# Shaping a minibinder for an RNA 2',3'-cyclic phosphodiesterase

The surface this binder covers is a stretch of β-strands bearing aromatic and aliphatic side chains, bordered by loops and a scattering of arginines, lysine and glutamates. It belongs to an RNA 2',3'-cyclic phosphodiesterase from Bacillaceae. The binder has 72 residues, arranged as two helices joined by an acidic loop. Every structure and binding outcome here is computed, and nothing has been measured.

Target sequence: MTMTHFFIGISLEEAIAKSIYDQTSLLREEKQFKSWVHPLDYHLTLAFLGHPSSEDQLNQVKKDLERNLASYHSFDLQITEFQTFGRPQSPRIFWLGIEESEKLAELRSEVYQICQDAGFKLDERPFAPHITVARKWISEKDFLKQLIPSPEKLSFKVTAVDLFESKLDEVPKYHSIHNVMLR

Starting binder: SSEKEEIKRIAKILLREVLALMALLAAIAQALDDDDADDDDESSPEYQVVQAQFAAHAIKTILQFLIRKLEQ

Structure prediction before any mutation:
């Protein structure tokens, strides 16, 4: 196994990441989730690639990202609210929603096509943009909706698309190996 | 146009069905009370239910967006 896991994603500005991190401080002090995403690892996934079949496959994606996203402009996204999925009393994922955006859908569609044309077998389920904050509730107490922070309205600018390598034994674990700036 | 009205009508029916599916998925998640369940395991029923919840949520969001666009 010479390759790790890869995905295409959007990272968050430092100030937005800090705001999210600060809003969850009470829950983190209680050790309520098994795994908390490091603030430098907050991201919005556009396409999960898994293990590439070769470095050439990744290089094709890098080239096509550079070429095909060159004309895309930066845009804003609105973060909606903290939510959970999994068992209601013991959630598997604690996450932030993203308000619908035609520009995000267009960007994701192009990224998806680039990766598919490079030969990746991608998830065919509908695009569900979100930012994971924590995984697997482990408290003996039930998760209650009143534990969900009431976030301040957050907006962030999408200025780049990154190819991330996942190094699961590190913190932070997601490392950009290619960055494409938007106009 | 009558095509826009028909698409909107179908989207509203599908939205109702997706909401019912989301309620069912929440009930299934609640019924999966596995004290020994561990993990980040993609093969686990709990992980698979979460993935289904995300997929249903995405469909709901698309249908709501489509309905709003067609009402403009």
């Amino acid at each position: 196994m010479t390759m790790t896991h890869f995905f295409i994603g959007i990272s968050l500005e430092e100030a937005i990441a800090k705001s999210i991190y600060d809003q969850t401080s009470l829950l983190r002090e209680e050790k309520q989730f098994k795994s908390w995403v490091h603030p430098l690892d907050y991201h919005l996934t556009l396409a999960f690639l898994g293990h590439p079949s070769s470095e050439d496959q990744l290089n094709q994606v890098k080239k096509d990202l550079e070429r095909n996203l060159a004309s895309y402009h930066s845009f804003d996204l609105q973060i909606t609210e903290f939510q959970t999925f999994g068992r209601p009393q013991s959630p598997r994922i604690f996450w932030l929603g993203i308000e619908e955006s035609e520009k995000l859908a267009e960007l994701r569609s192009e990224v998806y096509q680039i990766c598919q044309d490079a030969g990746f077998k991608l998830d065919e389920r509908p695009f569900a943009p979100h930012i994971t904050v924590a995984r697997k509730w482990i408290s003996e107490k039930d998760f209650l909706k009143q534990l969900i922070p009431s976030p301040e309205k957050l907006s962030f600018k999408v200025t780049a698309v990154d190819l991330f390598e996942s190094k699961l034994d590190e913190v932070p674990k997601y490392h950009s190996i290619h960055n494409v700036m938007l106009r | 146009s009558s095509e826009k009205e028909e698409i909107k009508r179908i989207a509203k029916i599908l939205l109702r069905e997706v909401l019912a599916l989301m309620a069912l998925l929440a009930a299934i998640a609640q019924a999966l009370d596995d004290d020994d369940a561990d993990d980040d395991d993609e093969s686990s029923p709990e992980y698979q239910v979460v993935q289904a919840q995300f997929a249903a949520h995405a469909i709901k969001t698309i249908l709501q967006f489509l309905i709003r666009k067609l009402e403009q």

At the start, the binder's second helix lies across the target's Phe85, Ile93 and Trp95, while its first helix and loop meet the target's Arg87, Arg92 and Lys136. Each trial mutates the working design, meaning the best binder so far.

## Trial 1: E46N

E46N leaves predicted binding about the same and is not kept. On the second helix, Glu46 only grazes the target's Arg92, whereas asparagine rests against it. The binder's Asp34 gains contact with target Arg87, but its Asp39 loses a backbone hydrogen bond to Arg92.

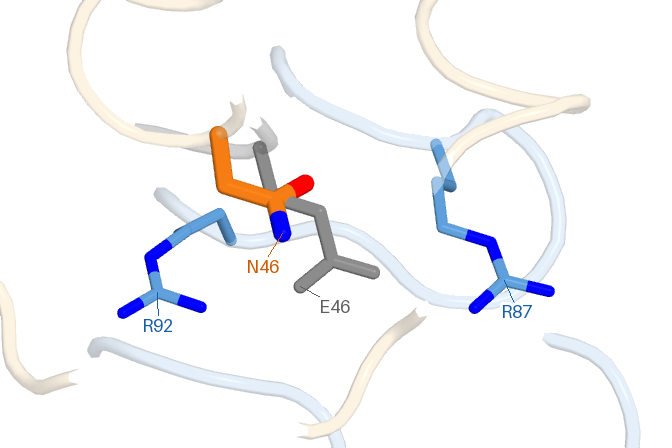
E46N, with the old side chain in gray, the new one in orange, and the target's Arg87 and Arg92 in blue. Each close-up shows one of several predicted models, with close polar atoms joined by dashes; the discussion ignores those that don't recur across predictions.

## Trial 2: D41E+F54N

D41E+F54N makes a far poorer predicted binder. Phe54, on the second helix, normally nestles among the target's Phe85, Ile93, Trp95, Ala128 and His130, while the loop's Asp41 hardly reaches target Arg92. The variant cannot be placed reliably on the target, plausibly because a small polar asparagine is a poor substitute for the ring.

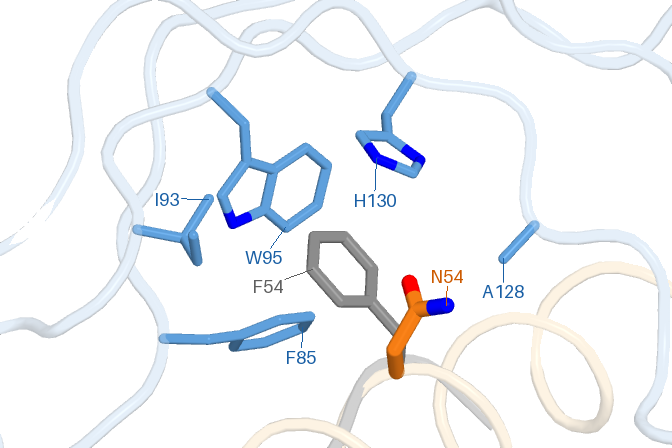
F54N laid onto the earlier pose, beside the target's Phe85, Ile93, Trp95, Ala128 and His130.

## Trial 3: Q30M+F54I

With Q30M+F54I, the design is a poorer predicted binder. Met30, on the first helix, leans on target Arg87, which glutamine only brushed. Ile54 keeps the target's Phe85 and His130 but loses Ile93, Trp95 and Ala128, suggesting that hydrophobicity without the ring's reach is insufficient. The binder's Asp39 also loses its bonds to target Arg92.

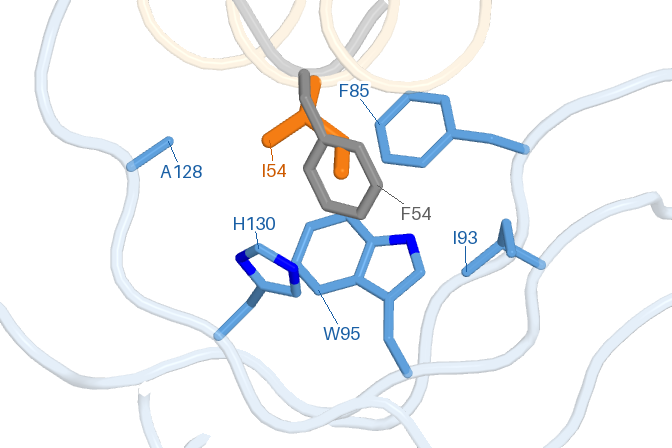
F54I among the target's Phe85, Ile93, Trp95, Ala128 and His130.

## Trial 4: Q30A+D33E

Q30A+D33E gives a better predicted binder and becomes the working design. Ala30 sits against target Arg87, while loop position 33 gives up its salt bridge to that arginine. Elsewhere, the binder's Asp39, Asp40 and Glu46 pick up the target's Arg135, Leu168 and Arg92, respectively. A resettled loop may outweigh the losses, though neither mutation can be credited alone.

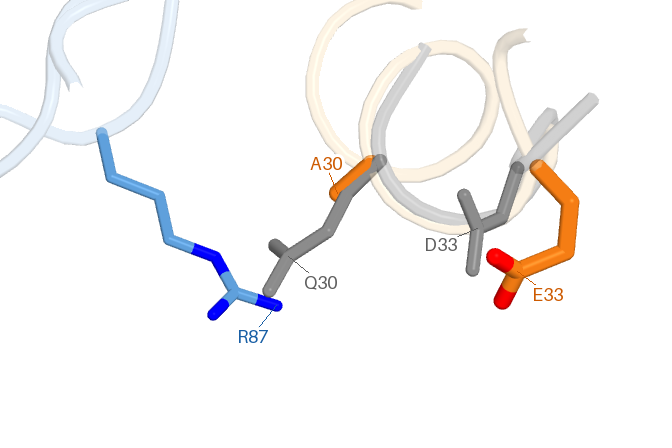
Q30A+D33E near the target's Arg87, with the old binder laid onto the new pose.

## Trial 5: A26Q

A26Q is neither a better nor a poorer predicted binder, so alanine stays. This first-helix position had no stable contact, and glutamine now touches target Pro88 and hydrogen-bonds to the backbone of target Gly86. The cost of ordering a flexible polar side chain may cancel that gain.

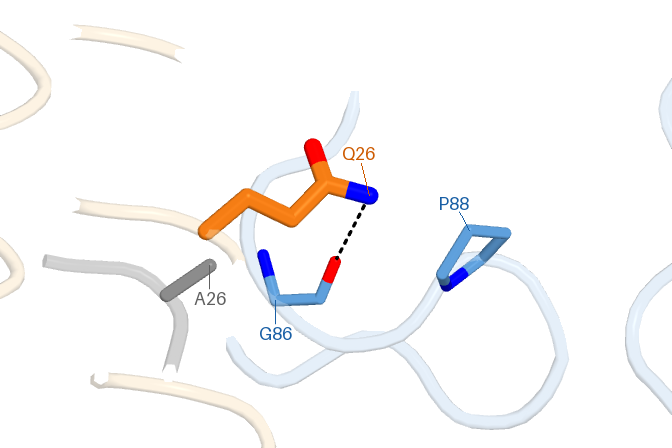
A26Q beside the target's Gly86 and Pro88.

## Trial 6: A30Q

Restoring glutamine with A30Q yields a comparable predicted binder, and Ala30 remains. The position trades contact with target Arg87 for contact with Pro88 and a hydrogen bond to Gln89 in the same target loop. This hints that the gain in trial 4 does not depend on alanine.

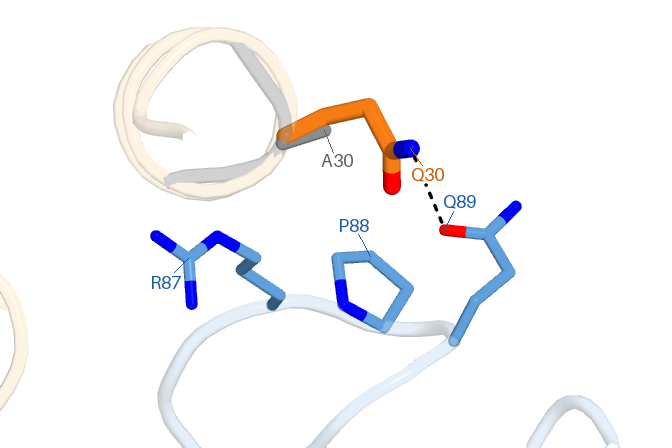
A30Q by the target's Arg87, Pro88 and Gln89, with the old binder laid onto the new pose.

## Trial 7: F54Y+A55G

F54Y+A55G is a poorer predicted binder. Tyr54 retains the target's Phe85, Trp95 and His130 but loses Ile93, and Gly55 lacks alanine's contact with target Arg125. The added hydroxyl may fit badly, or glycine may loosen the helix.

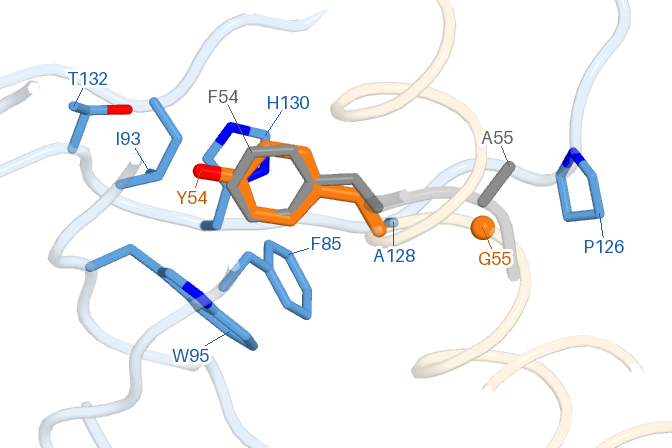
F54Y+A55G with target residues including Phe85, Ile93, Trp95 and Pro126.

## Trial 8: E42R

Predicted binding is essentially unchanged by E42R, which is set aside. Either side chain at this loop position lies against target Phe48, so its charge seems to matter little.

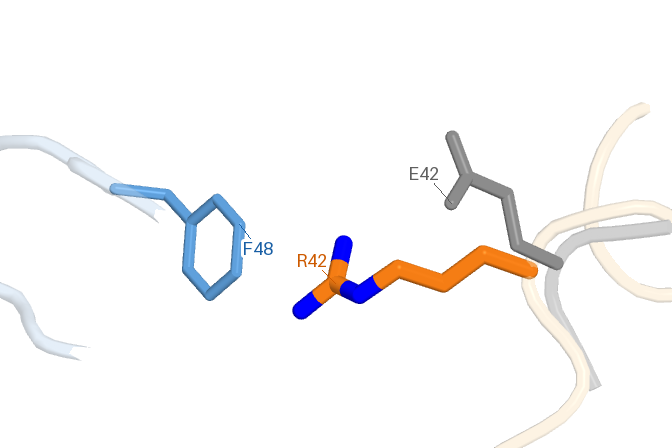
E42R next to the target's Phe48, with the old binder laid onto the new pose.

## Trial 9: E42L+F54H

E42L+F54H produces a much poorer predicted binder. No dependable pose emerges to show what becomes of the contacts with target Phe48 or the patch around target Trp95. Since binder position 42 tolerated arginine, suspicion falls on histidine, whose ring is smaller and more polar than phenylalanine's.

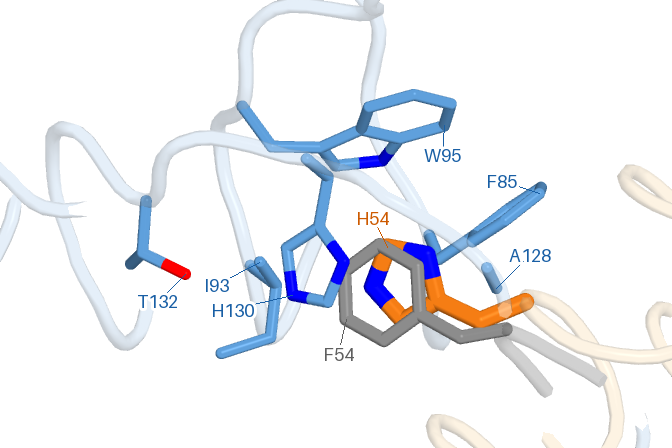
F54H with target residues including Phe85, Ile93, Trp95 and His130.

## Trial 10: F54Q

On its own, F54Q makes a poorer predicted binder. Glutamine holds on to target Phe85 but loses Ile93, Trp95 and His130. The binder shifts, and its loop exchanges some contacts for others. Here the loss traces to position 54 alone, probably because an amide cannot cover this largely nonpolar patch as a phenyl ring does.

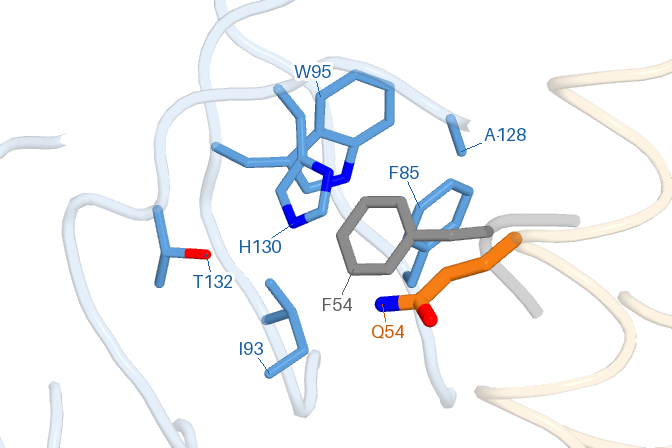
F54Q with target residues including Phe85, Ile93, Trp95 and His130.

## Trial 11: D38G+E46N

D38G+E46N is a better predicted binder, and both mutations carry forward. Asn46 stays against target Arg92 without glutamate's salt bridge, and Gly38 drops aspartate's faint contact with target Leu168. The pose moves: the binder's Ala30 meets target Pro88, and its Leu32 and Asp34 engage target Arg87, while some other contacts lapse.

E46N alone made no difference in an earlier background. Glycine's flexibility may therefore be helping the loop settle, perhaps in concert with asparagine.

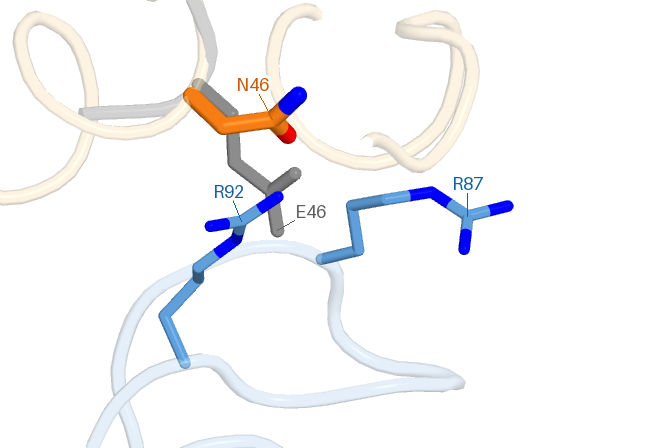
E46N near the target's Arg87 and Arg92, with the old binder laid onto the new pose.

## Trial 12: D35E+F54M

D35E+F54M leaves a far poorer predicted binder. In the loop, Glu35 preserves backbone hydrogen bonds to the target's Arg92 and Lys136 but loses aspartate's salt bridge to Arg92. Met54 reaches only Phe85 of the target patch. Weakening loop and helix contacts together may explain the size of the drop.

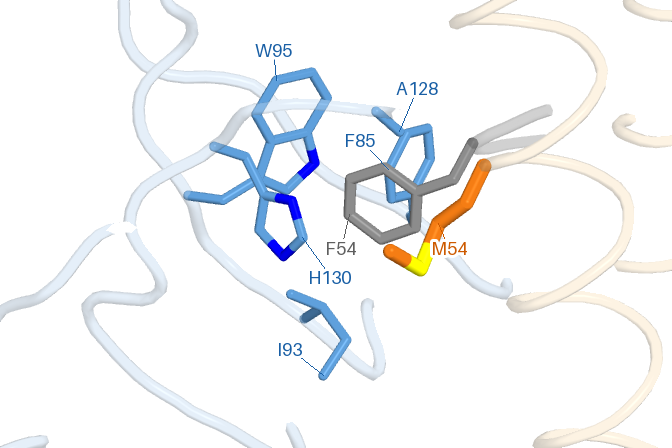
F54M among the target's Phe85, Ile93, Trp95, Ala128 and His130.

## Trial 13: I62K

I62K makes a better predicted binder and joins the working design. On the second helix, Ile62 only skims target Glu100. Lysine instead hydrogen-bonds to the backbone of target Phe127. Its length and terminal amine probably let it reach a polar partner that isoleucine cannot use.

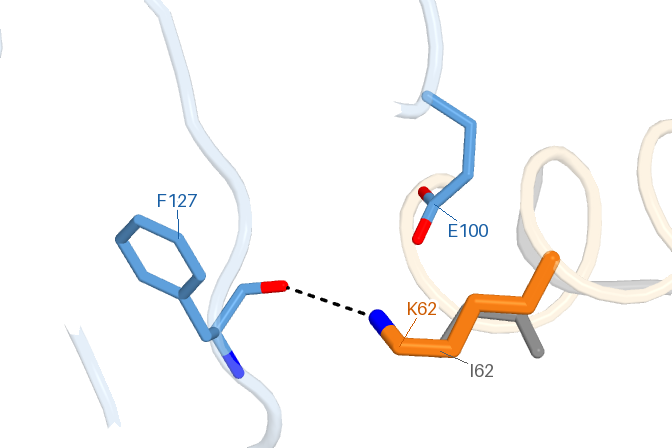
I62K with the target's Glu100 and Phe127.

## Trial 14: A26M+Q51E

A26M+Q51E comes out level in predicted binding and is not adopted. Met26 makes fuller contact with target Pro88 than alanine does. Glu51, on the second helix, adds a salt bridge to the existing contact with target Arg125, but also approaches the target's negatively charged Asp123. Attraction and repulsion may offset each other.

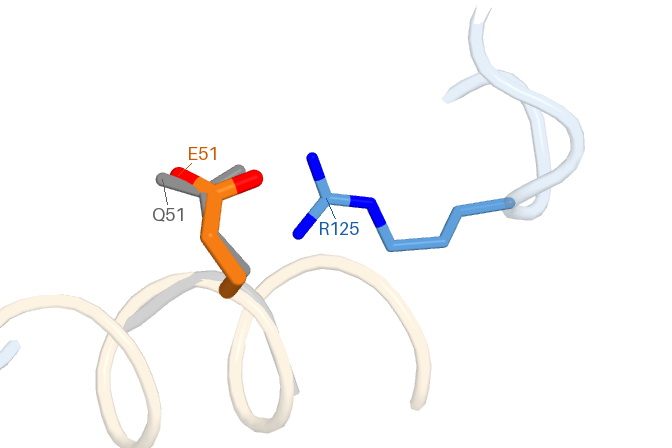
Q51E beside the target's Arg125.

## Trial 15: Q53R

Q53R turns the design into a far poorer predicted binder. Gln53, on the second helix, lies against target Phe85 and hydrogen-bonds to the backbone of target Gly86. Arginine keeps the ring contact but loses the bond, and the binder shifts, its Leu32 and Asp34 giving up contacts with target Arg87. Extra length and positive charge may both be unwelcome near that arginine.

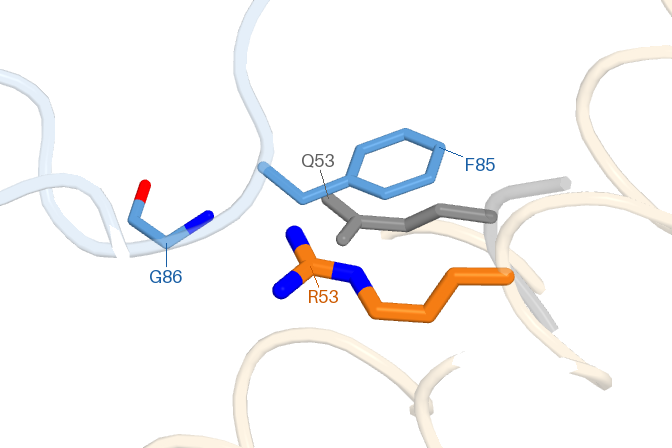
Q53R by the target's Phe85 and Gly86.

## Trial 16: V50I+Q53M

V50I+Q53M results in a poorer predicted binder. On the second helix, Val50 touches the target's Phe85 and Arg92, whereas the larger Ile50 meets target Ile93 in a shifted pose. Met53 stays on Phe85 but cannot donate glutamine's hydrogen bond to target Gly86. That loss echoes Q53R, although either mutation could be responsible.

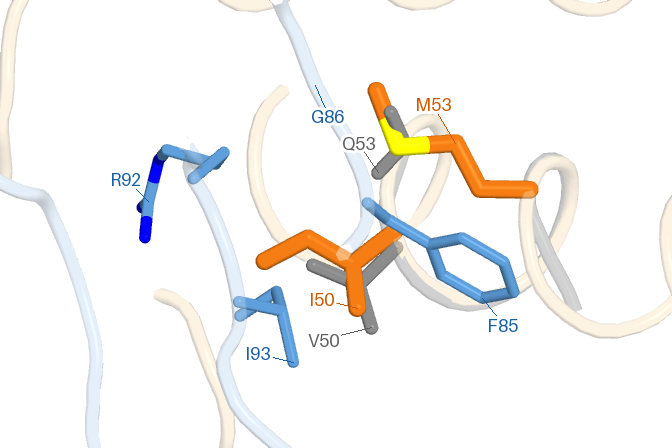
V50I+Q53M with the target's Phe85, Gly86, Arg92 and Ile93, the old binder laid onto the new pose.

## Trial 17: D35Q+F54T

D35Q+F54T is a much poorer predicted binder. Neutral Gln35 scarcely reaches the target's Arg92 and Lys136, with which aspartate bonds. Small Thr54 retains only target Phe85. As in trial 12, damage at both sites probably adds up.

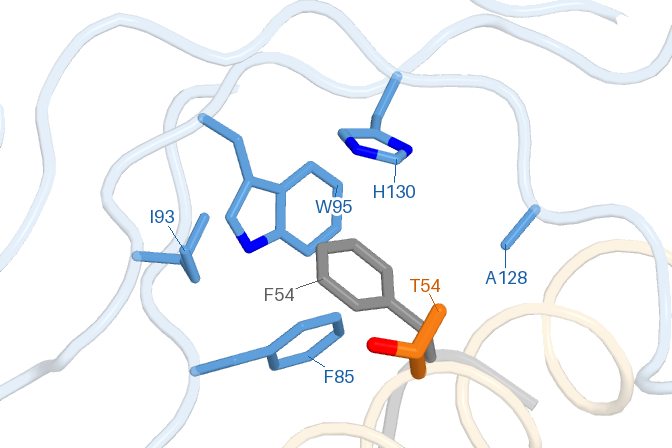
F54T among the target's Phe85, Ile93, Trp95, Ala128 and His130.

## The final design

The best design is the one from trial 13, carrying Q30A+D33E+D38G+E46N+I62K. It is a far better predicted binder than the start, and its interface is modelled with confidence.

Final sequence: SSEKEEIKRIAKILLREVLALMALLAAIAAALEDDDAGDDDESSPNYQVVQAQFAAHAIKTKLQFLIRKLEQ

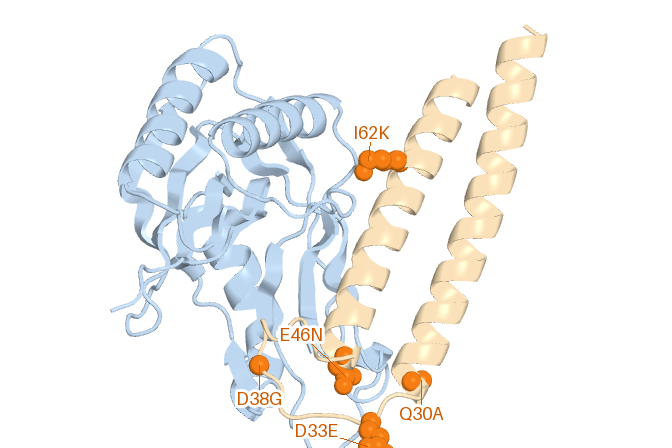
The final complex, with the target in pale blue, the binder in pale orange and side chains that differ from the start as orange spheres.

## What this target wants from a binder

At the center, the predictions favor phenylalanine at binder position 54, spanning the target's Phe85, Ile93, Trp95, Ala128 and His130. Every variant replacing it fares worse, though only F54Q tests the position alone. Beside it they favor Gln53, whose neutral amide bonds to the backbone of target Gly86, with the binder's Val50 and His57 also resting on target Phe85. Farther along, they favor lysine at 62, reaching the backbone of target Phe127.

Along the target's basic edge, the favored design has an acidic loop with glycine at 38. Its Asp34, Asp35 and Asp39 form salt bridges across the target's Arg87, Arg92, Arg135 and Lys136.

The predictions argue against replacing the binder's Phe54 or Gln53, especially with arginine at 53, and more tentatively against disturbing its Asp35. Extra contacts from binder positions 26, 30 and 51 bring no clear gain in predicted binding, so a new hydrogen bond or salt bridge needs weighing against its surroundings.